# Fitting a minibinder to a bacterial DNA ligase

The starting design is a 90-residue minibinder with four helices, set against a bacterial ATP-dependent DNA ligase, or possibly one domain of it. Every structure and outcome here is computed, and none is measured.

Target sequence: MTKDLDSLYTPGRRGKSWLKMKRELATLDVVVTAVEYGHGKRIGVLSDYTFAVWDDERLVNIGKAYSGLTDAEIAEMTSWFLAHKISERGLKLEVEPKIVLEVAFNNMMRSTRHESGYALRFPRIVRLRPDKLPEDADRIETVKEIYERQHSA

Starting binder: QEKYDYELVEEIFRDYALEEFGVTEEHEYFDDWFYIVYAYLVGDPEPFDDMFGVDEELDPEEEELAAEARAEKAMLETLIRLIREELAKQ

Predicted structure:
């Protein structure tokens, strides 16, 4: 019987109360282009967000996140995405590209699964950005710069 | 509505991740890995496929990250197999 039980119950932190803040993560402002229904505790809500950056005048996907928003935020956004879907295929909705997120991520790799040529590893949503328009999202040039820094520094 | 009880699968995952790979809930990716595994077990492989797509760049600096991704993929595949076997005993 030890203090470990108390650290396991720390709200908002999965067993990390004594291992906090080991790294600083890069972030990007991105536009949501598609969403998917989740599983388990997220059944019935759109909790899996695919997001993009600007390549010239096109949005190009760079990743998908399913963590970082509260349940209340996910429920609210579910209502919004259902009202603003462009198309639906199975569990996935293509949505009007109007919602901006700030996402943090561990690293990125080159990928052919996304039009951007890159994929974020372990992205998590830091916050919604209702203060930003889609045109304010980051651009592929910033993504390339981050990628080169990770692999050169 | 889903095929398997979420809390039961989580308990089994926690035990096998620790026993087979030394991975605990303290690992920052524990919840991400569990979500990927759970989705796969209930019939949706898309989170797994999104994370572990088959594109590999042979840039020397990317080889280390690619090796890490392959090890993660292999770990999750092993956990999926073990959990399926355990659930079949239930």
């Amino acid at each position: 019987m030890t203090k470990d039980l108390d650290s396991l119950y720390t709200p908002g932190r999965r067993g990390k109360s004594w291992l906090k803040m080991k790294r600083e993560l890069a972030t990007l402002d991105v536009v949501v282009t598609a969403v998917e229904y989740g599983h388990g505790k997220r059944i019935g809500v759109l909790s899996d967000y695919t997001f993009a950056v600007w390549d010239d005048e096109r949005l190009v996907n760079i990743g998908k996140a399913y963590s970082g928003l509260t349940d209340a935020e996910i429920a609210e956004m579910t209502s919004w995405f259902l009202a603003h879907k462009i198309s639906e295929r199975g569990l996935k909705l293509e949505v009007e590209p109007k919602i901006v997120l700030e996402v943090a991520f561990n690293n990125m790799m080159r990928s052919t699964r996304h039009e951007s040529g890159y994929a974020l590893r372990f992205p998590r949503i830091v916050r919604l950005r209702p203060d930003k328009l889609p045109e304010d999202a980051d651009r592929i040039e910033t993504v390339k710069e981050i990628y080169e820094r990770q692999h050169s520094a | 509505q889903e095929k398997y009880d979420y809390e039961l699968v989580e308990e089994i995952f926690r035990d096998y991740a620790l026993e087979e790979f030394g991975v605990t809930e303290e690992h920052e990716y524990f919840d991400d890995w569990f979500y990927i595994v759970y989705a796969y077990l209930v019939g949706d492989p898309e989170p797994f496929d999104d994370m572990f797509g088959v594109d590999e760049e042979l840039d020397p600096e990317e080889e280390e990250l690619a090796a890490e991704a392959r090890a993660e993929k292999a770990m999750l595949e092993t956990l999926i197999r073990l959990i399926r076997e355990e659930l079949a005993k239930q």

The binder's Glu2, Tyr35 and their neighbors surround the target's His39 loop. The binder's Tyr29, Trp33 and Met51 gather at target Phe122, while its Glu62 and Leu65 reach target His151 and Met109, respectively.

Below, residues belong to the binder unless marked as the target's. Each variant is built on the incumbent, the best design so far, and compared with it.

## Around the target's His39 loop

Assuming a variant had isoleucine in place of Glu2, glutamine in place of Glu26 and phenylalanine in place of Tyr35, would it beat the starting design?

Prediction: Probably not; it would fall short. Ile2 gives up the glutamate's hydrogen bonds to target His39 and Gly40. Phe35 still touches target Asp48 and Tyr66 but, lacking a hydroxyl, no longer hydrogen-bonds to target Asp48 or the His39 backbone. Position 26 makes no lasting contact either way, so the lost polar contacts are the likelier cause.

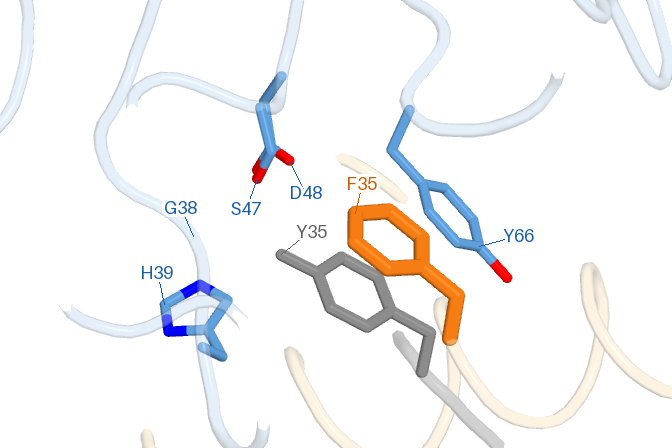
Phenylalanine in place of Tyr35 near target His39, Asp48 and Tyr66, with the old side chain gray, the new one orange and target residues blue. In every panel, a dashed line is a polar contact in that particular model; the text counts only contacts that most of the models share.

Would threonine in place of Tyr35, tyrosine in place of Met51 and serine in place of Leu65 hurt binding?

Prediction: Yes, they are expected to hurt. The short Thr35 keeps only target Tyr66, and Tyr51 retains target Phe122 but loses Arg121. Ser65 trades nonpolar contact with target Asn107 and Met109 for a hydrogen bond to that asparagine. Any of these losses could contribute.

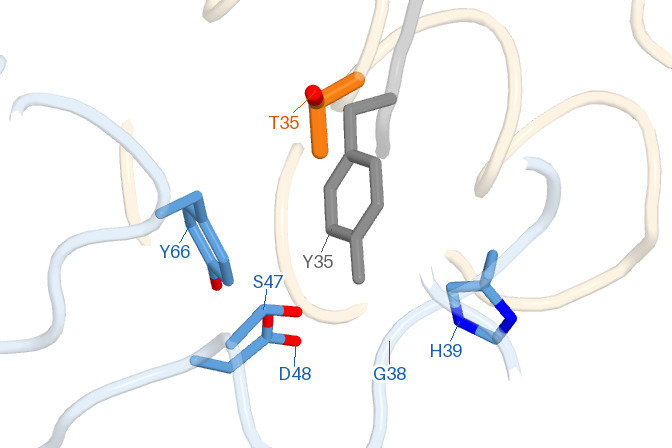
Threonine in place of Tyr35, with target His39, Asp48 and Tyr66.

## The target's Met109, Phe122 and nearby surfaces

Which way does affinity shift with asparagine in place of Glu62 and valine in place of Ala69?

Prediction: Upward; affinity likely rises. Ala69 only grazes target Arg121, whereas the larger valine nestles against both it and target Met109, plausibly filling a gap. Asn62 keeps target His151 but drops the hydrogen bonds to target Arg110 and Tyr147. The pose shifts, and both swaps enter the incumbent.

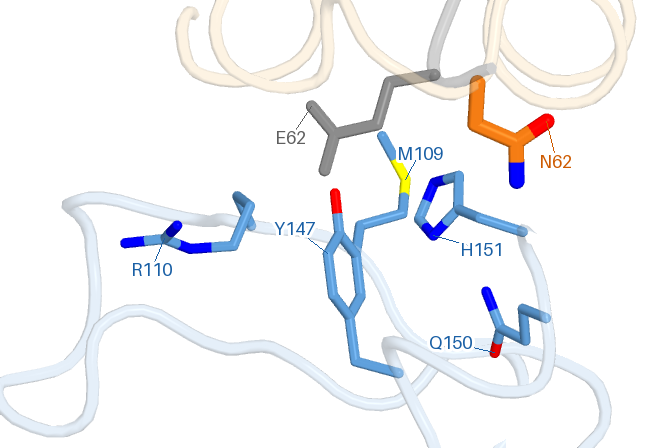
Asparagine in place of Glu62, with target Arg110, Tyr147 and His151.

Would binding be better or worse with phenylalanine in place of Tyr29, tyrosine in place of Val42 and lysine in place of Met51?

Prediction: Much worse, apparently. Phe29 stays against target Phe122 but cannot hydrogen-bond to target Asn106. Tyr42 and Lys51 only skim target His39 and Phe122, respectively, where their predecessors sat snugly. In the shifted pose, Glu2 also loses its hydrogen bonds.

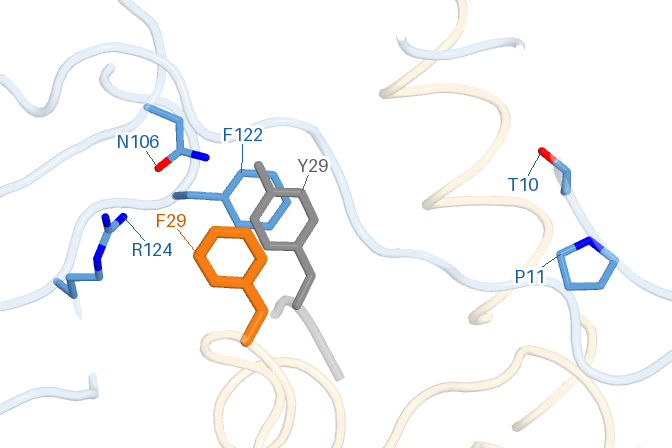
Phenylalanine in place of Tyr29, with target Asn106, Phe122 and Arg124.

If built with leucine in place of Glu26, glutamine in place of Tyr35 and tyrosine in place of Leu65, would a variant outdo the incumbent?

Prediction: Probably not; it would bind less well. Tyr65 preserves the contacts with target Asn107 and Met109, and position 26 stays uninvolved. Gln35 loses target His39 and Asp48 and merely brushes Tyr66, making it the main suspect.

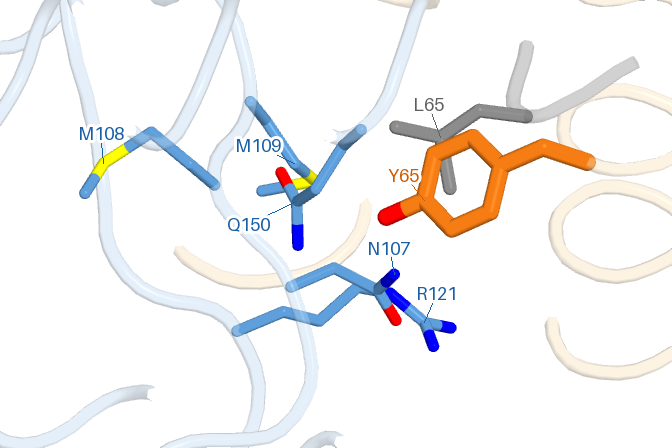
Tyrosine in place of Leu65, with target Asn107 and Met109.

Would tyrosine in place of His27 and phenylalanine in place of Trp33 weaken the binder's hold?

Prediction: No, likely no real effect. His27 has no lasting contact, and Tyr27 only grazes target Gly12, Arg13 and Arg14. Phe33 meets target Phe122 as tryptophan does, so the smaller ring seems sufficient. Neither swap is kept.

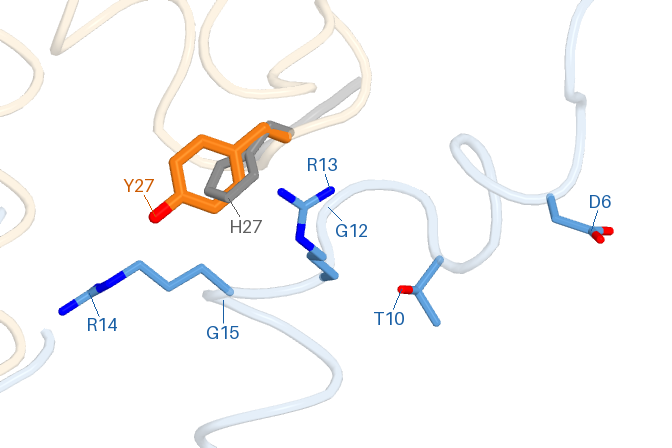
Tyrosine in place of His27, with target Gly12, Arg13 and Arg14.

In which direction do tyrosine in place of Glu2, tryptophan in place of Tyr29 and lysine in place of Glu72 move affinity?

Prediction: Downward; affinity likely drops sharply. Tyr2 loses the target's His39 loop. Trp29 touches target Met21, Phe122 and Arg124 but forfeits the hydrogen bond to Asn106. Lys72, being positive, cannot keep the salt bridge to target Arg121. New contacts elsewhere apparently fail to compensate.

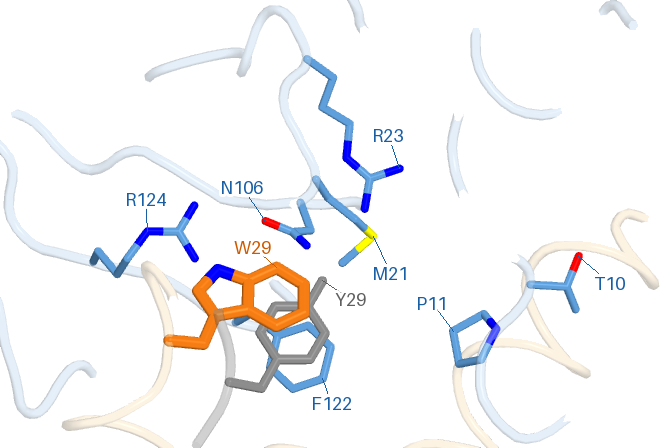
Tryptophan in place of Tyr29, with target Met21, Asn106, Phe122 and Arg124.

## The target's Lys64, Arg113 and His151

Is binding better or worse with asparagine in place of Asp32 and tyrosine in place of Asp50?

Prediction: Worse, it seems. Asn32 slips off target Phe122. Tyr50 spreads across target Gly63, Lys64, Arg113 and His114 and forms hydrogen bonds, but gives up the salt bridges to that lysine and arginine. This positive patch may prefer an acid to a broader neutral contact.

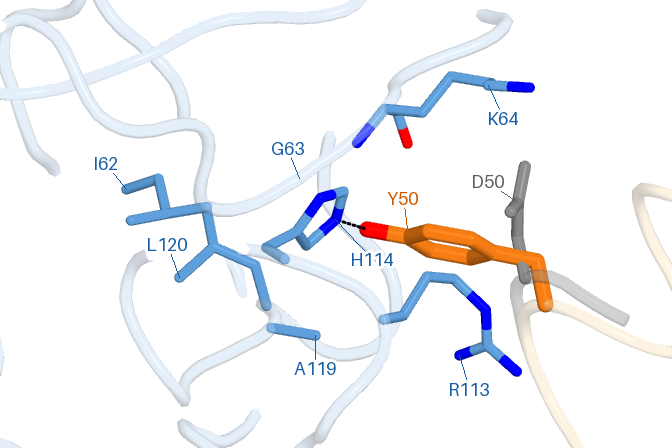
Tyrosine in place of Asp50, with target Lys64, Arg113 and His114.

Would a variant pairing tyrosine in place of Asp50 with leucine in place of Asn62 beat the incumbent?

Prediction: Probably not; it would trail. Leu62 touches target His151 just as asparagine does, while Tyr50 again sacrifices the salt bridges. A repeat loss with a different partner swap strengthens the case for Asp50, without isolating it.

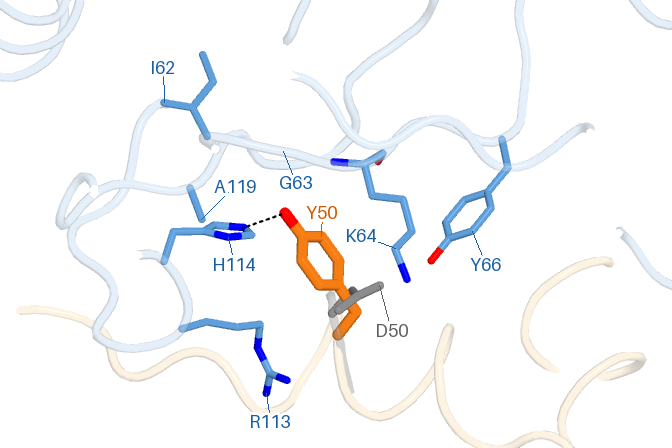
Tyrosine in place of Asp50, with target Lys64, Tyr66, Arg113 and His114.

Would valine in place of Asn62 and alanine in place of Val69 harm binding?

Prediction: Yes, they are expected to. Val62 keeps the contact with target His151, but Ala69 loses target Met109 and hardly reaches Arg121. This fits valine filling a gap at position 69, although position 62 may also matter.

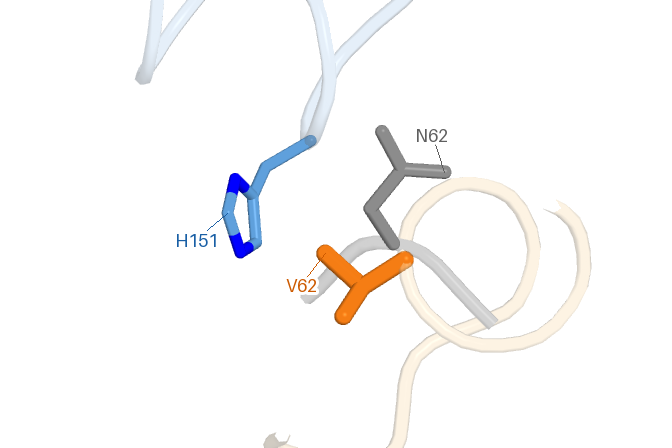
Valine in place of Asn62 beside target His151, with the old binder overlaid on the new pose.

## The target's His39 loop and the face around Lys20 and Phe122

Which way does affinity go with asparagine in place of Glu2 and proline in place of Asp32?

Prediction: Downward; it likely falls. The shorter, neutral Asn2 loses the glutamate's hydrogen bonds and only brushes target Gly40 and Ile43. Pro32 still meets target Phe122, though proline may strain helix 2.

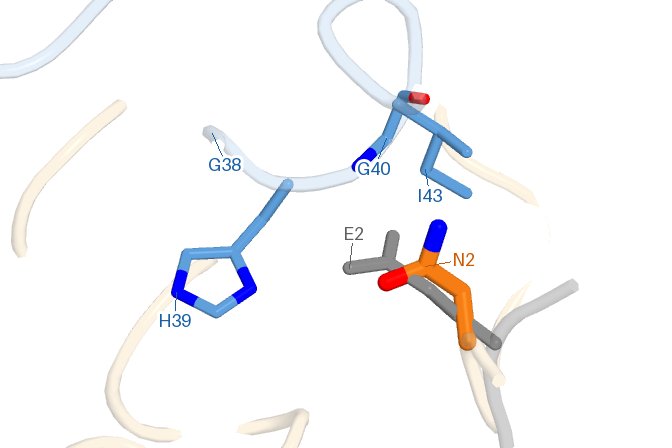
Asparagine in place of Glu2, with target His39, Gly40 and Ile43.

Would the binder do better or worse with aspartate in place of Tyr29, phenylalanine in place of Trp33 and glutamate in place of Met51?

Prediction: Better, by the modelling. Asp29 keeps target Phe122 and the hydrogen bond to Asn106, and adds a salt bridge to target Lys20. Glu51 remains against target Phe122 and now hydrogen-bonds to its backbone. As the pose shifts, Asp32 gains a hydrogen bond to target Ser67. Phe33 keeps the ring contact and appeared earlier in an even result, so the acids are the likelier contributors. All three swaps carry forward.

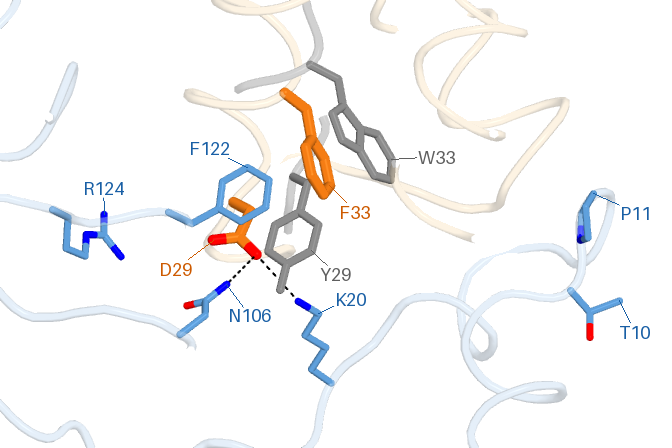
Aspartate in place of Tyr29 and phenylalanine in place of Trp33, with target Lys20, Asn106 and Phe122.

Assuming it carried arginine in place of Glu2 and proline in place of Asp32, would a variant surpass the new incumbent?

Prediction: Probably not; it would fall far short. Arg2 makes no lasting contact with the target's His39 loop. Pro32 stays beside target Phe122 but cannot hydrogen-bond to Ser67, and nearby Asp29 loses its contact with that phenylalanine.

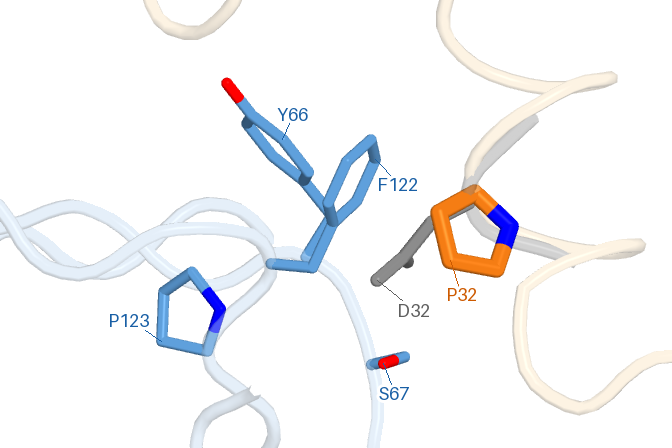
Proline in place of Asp32, with target Ser67 and Phe122.

Would tyrosine in place of Glu2 and arginine in place of Glu68 loosen the binder's grip?

Prediction: Yes, they are expected to. Tyr2 again leaves the target's His39 loop. Glu68 forms a salt bridge with target Lys20 in the incumbent, and the positive Arg68 finds no replacement partner. Either lost acid could account for the drop.

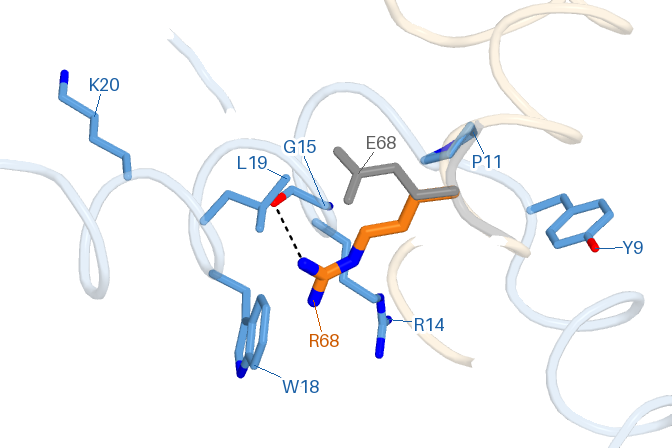
Arginine in place of Glu68, with target Trp18 and Lys20.

How does affinity shift with glutamate in place of Asp29 and glycine in place of Glu64?

Prediction: In neither direction; it is likely unchanged. Glu29 keeps target Phe122 and the hydrogen bond to Asn106 but loses the salt bridge to Lys20, suggesting that bridge is dispensable. Gly64 surrenders only glancing contact with target Thr2 and Leu5. The incumbent stays.

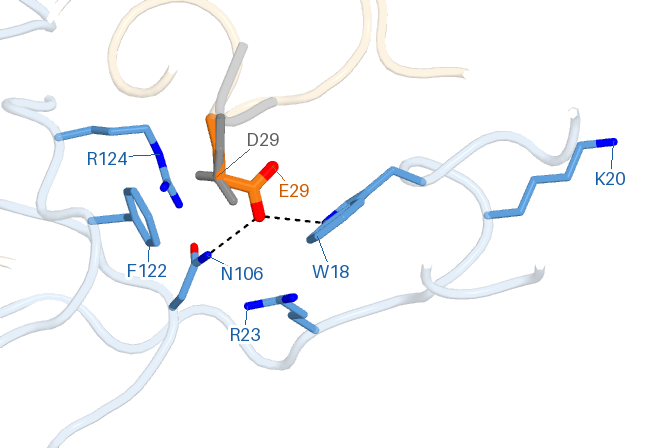
Glutamate in place of Asp29, with target Lys20, Asn106 and Phe122.

Is binding better or worse with arginine in place of Glu19 and leucine in place of Phe34?

Prediction: Better, apparently. Glu19 only grazes target Gly12, and Arg19, Phe34 and Leu34 have no lasting target contact, so direct contacts do not explain the gain. Elsewhere, Asp59 and Asn62 gain hydrogen bonds to target Tyr147 and His151, respectively, perhaps an indirect effect. Both swaps are kept.

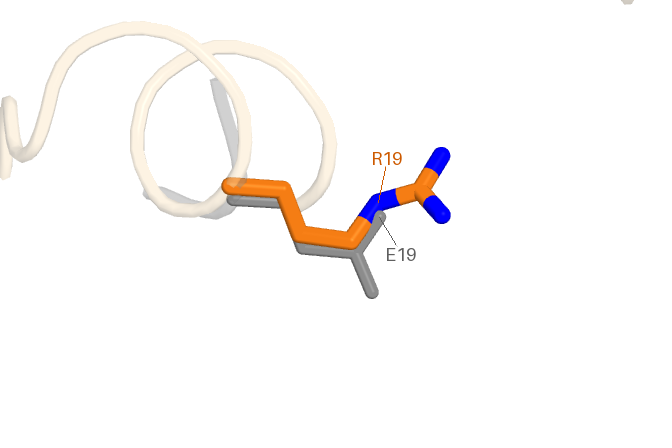
Arginine in place of Glu19, with no target residue near enough to be drawn.

## What the target asks of a binder

The best design is this last variant, which differs from the start at Arg19, Asp29, Phe33, Leu34, Glu51, Asn62 and Val69. It is predicted to bind far better than the start, and its interface is confidently modelled.

Final binder: QEKYDYELVEEIFRDYALREFGVTEEHEDFDDFLYIVYAYLVGDPEPFDDEFGVDEELDPENEELAAEVRAEKAMLETLIRLIREELAKQ

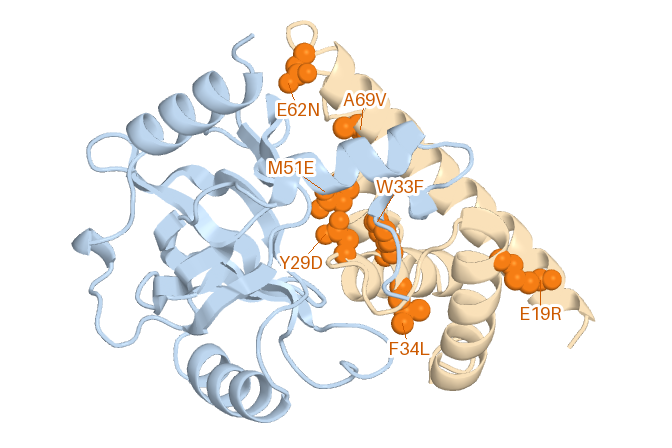
The final complex, with the target pale blue, the binder pale orange and side chains that differ from the start as orange spheres.

Because the swaps come in groups, each position's role is an inference. At the target's His39 loop, the predictions favor Glu2 for its hydrogen bonds and Tyr35 for a ring whose hydroxyl reaches target Asp48. Every variant replacing either does worse.

Around target Phe122, they favor an aromatic ring at position 33, Asp32 reaching target Ser67, and Glu51 bonding to the target backbone. Position 29 seems to need a hydrogen bond to target Asn106, which either acid supplies. Valine at position 69 suits target Met109 and Arg121, with Asn62 beside target His151.

The predictions also favor acids at positions 50, 68 and 72, near the target's lysines and arginines. They argue against reversing or neutralizing those charges, placing proline at position 32, or trading hydrogen bonds at positions 2 and 29 for bulk.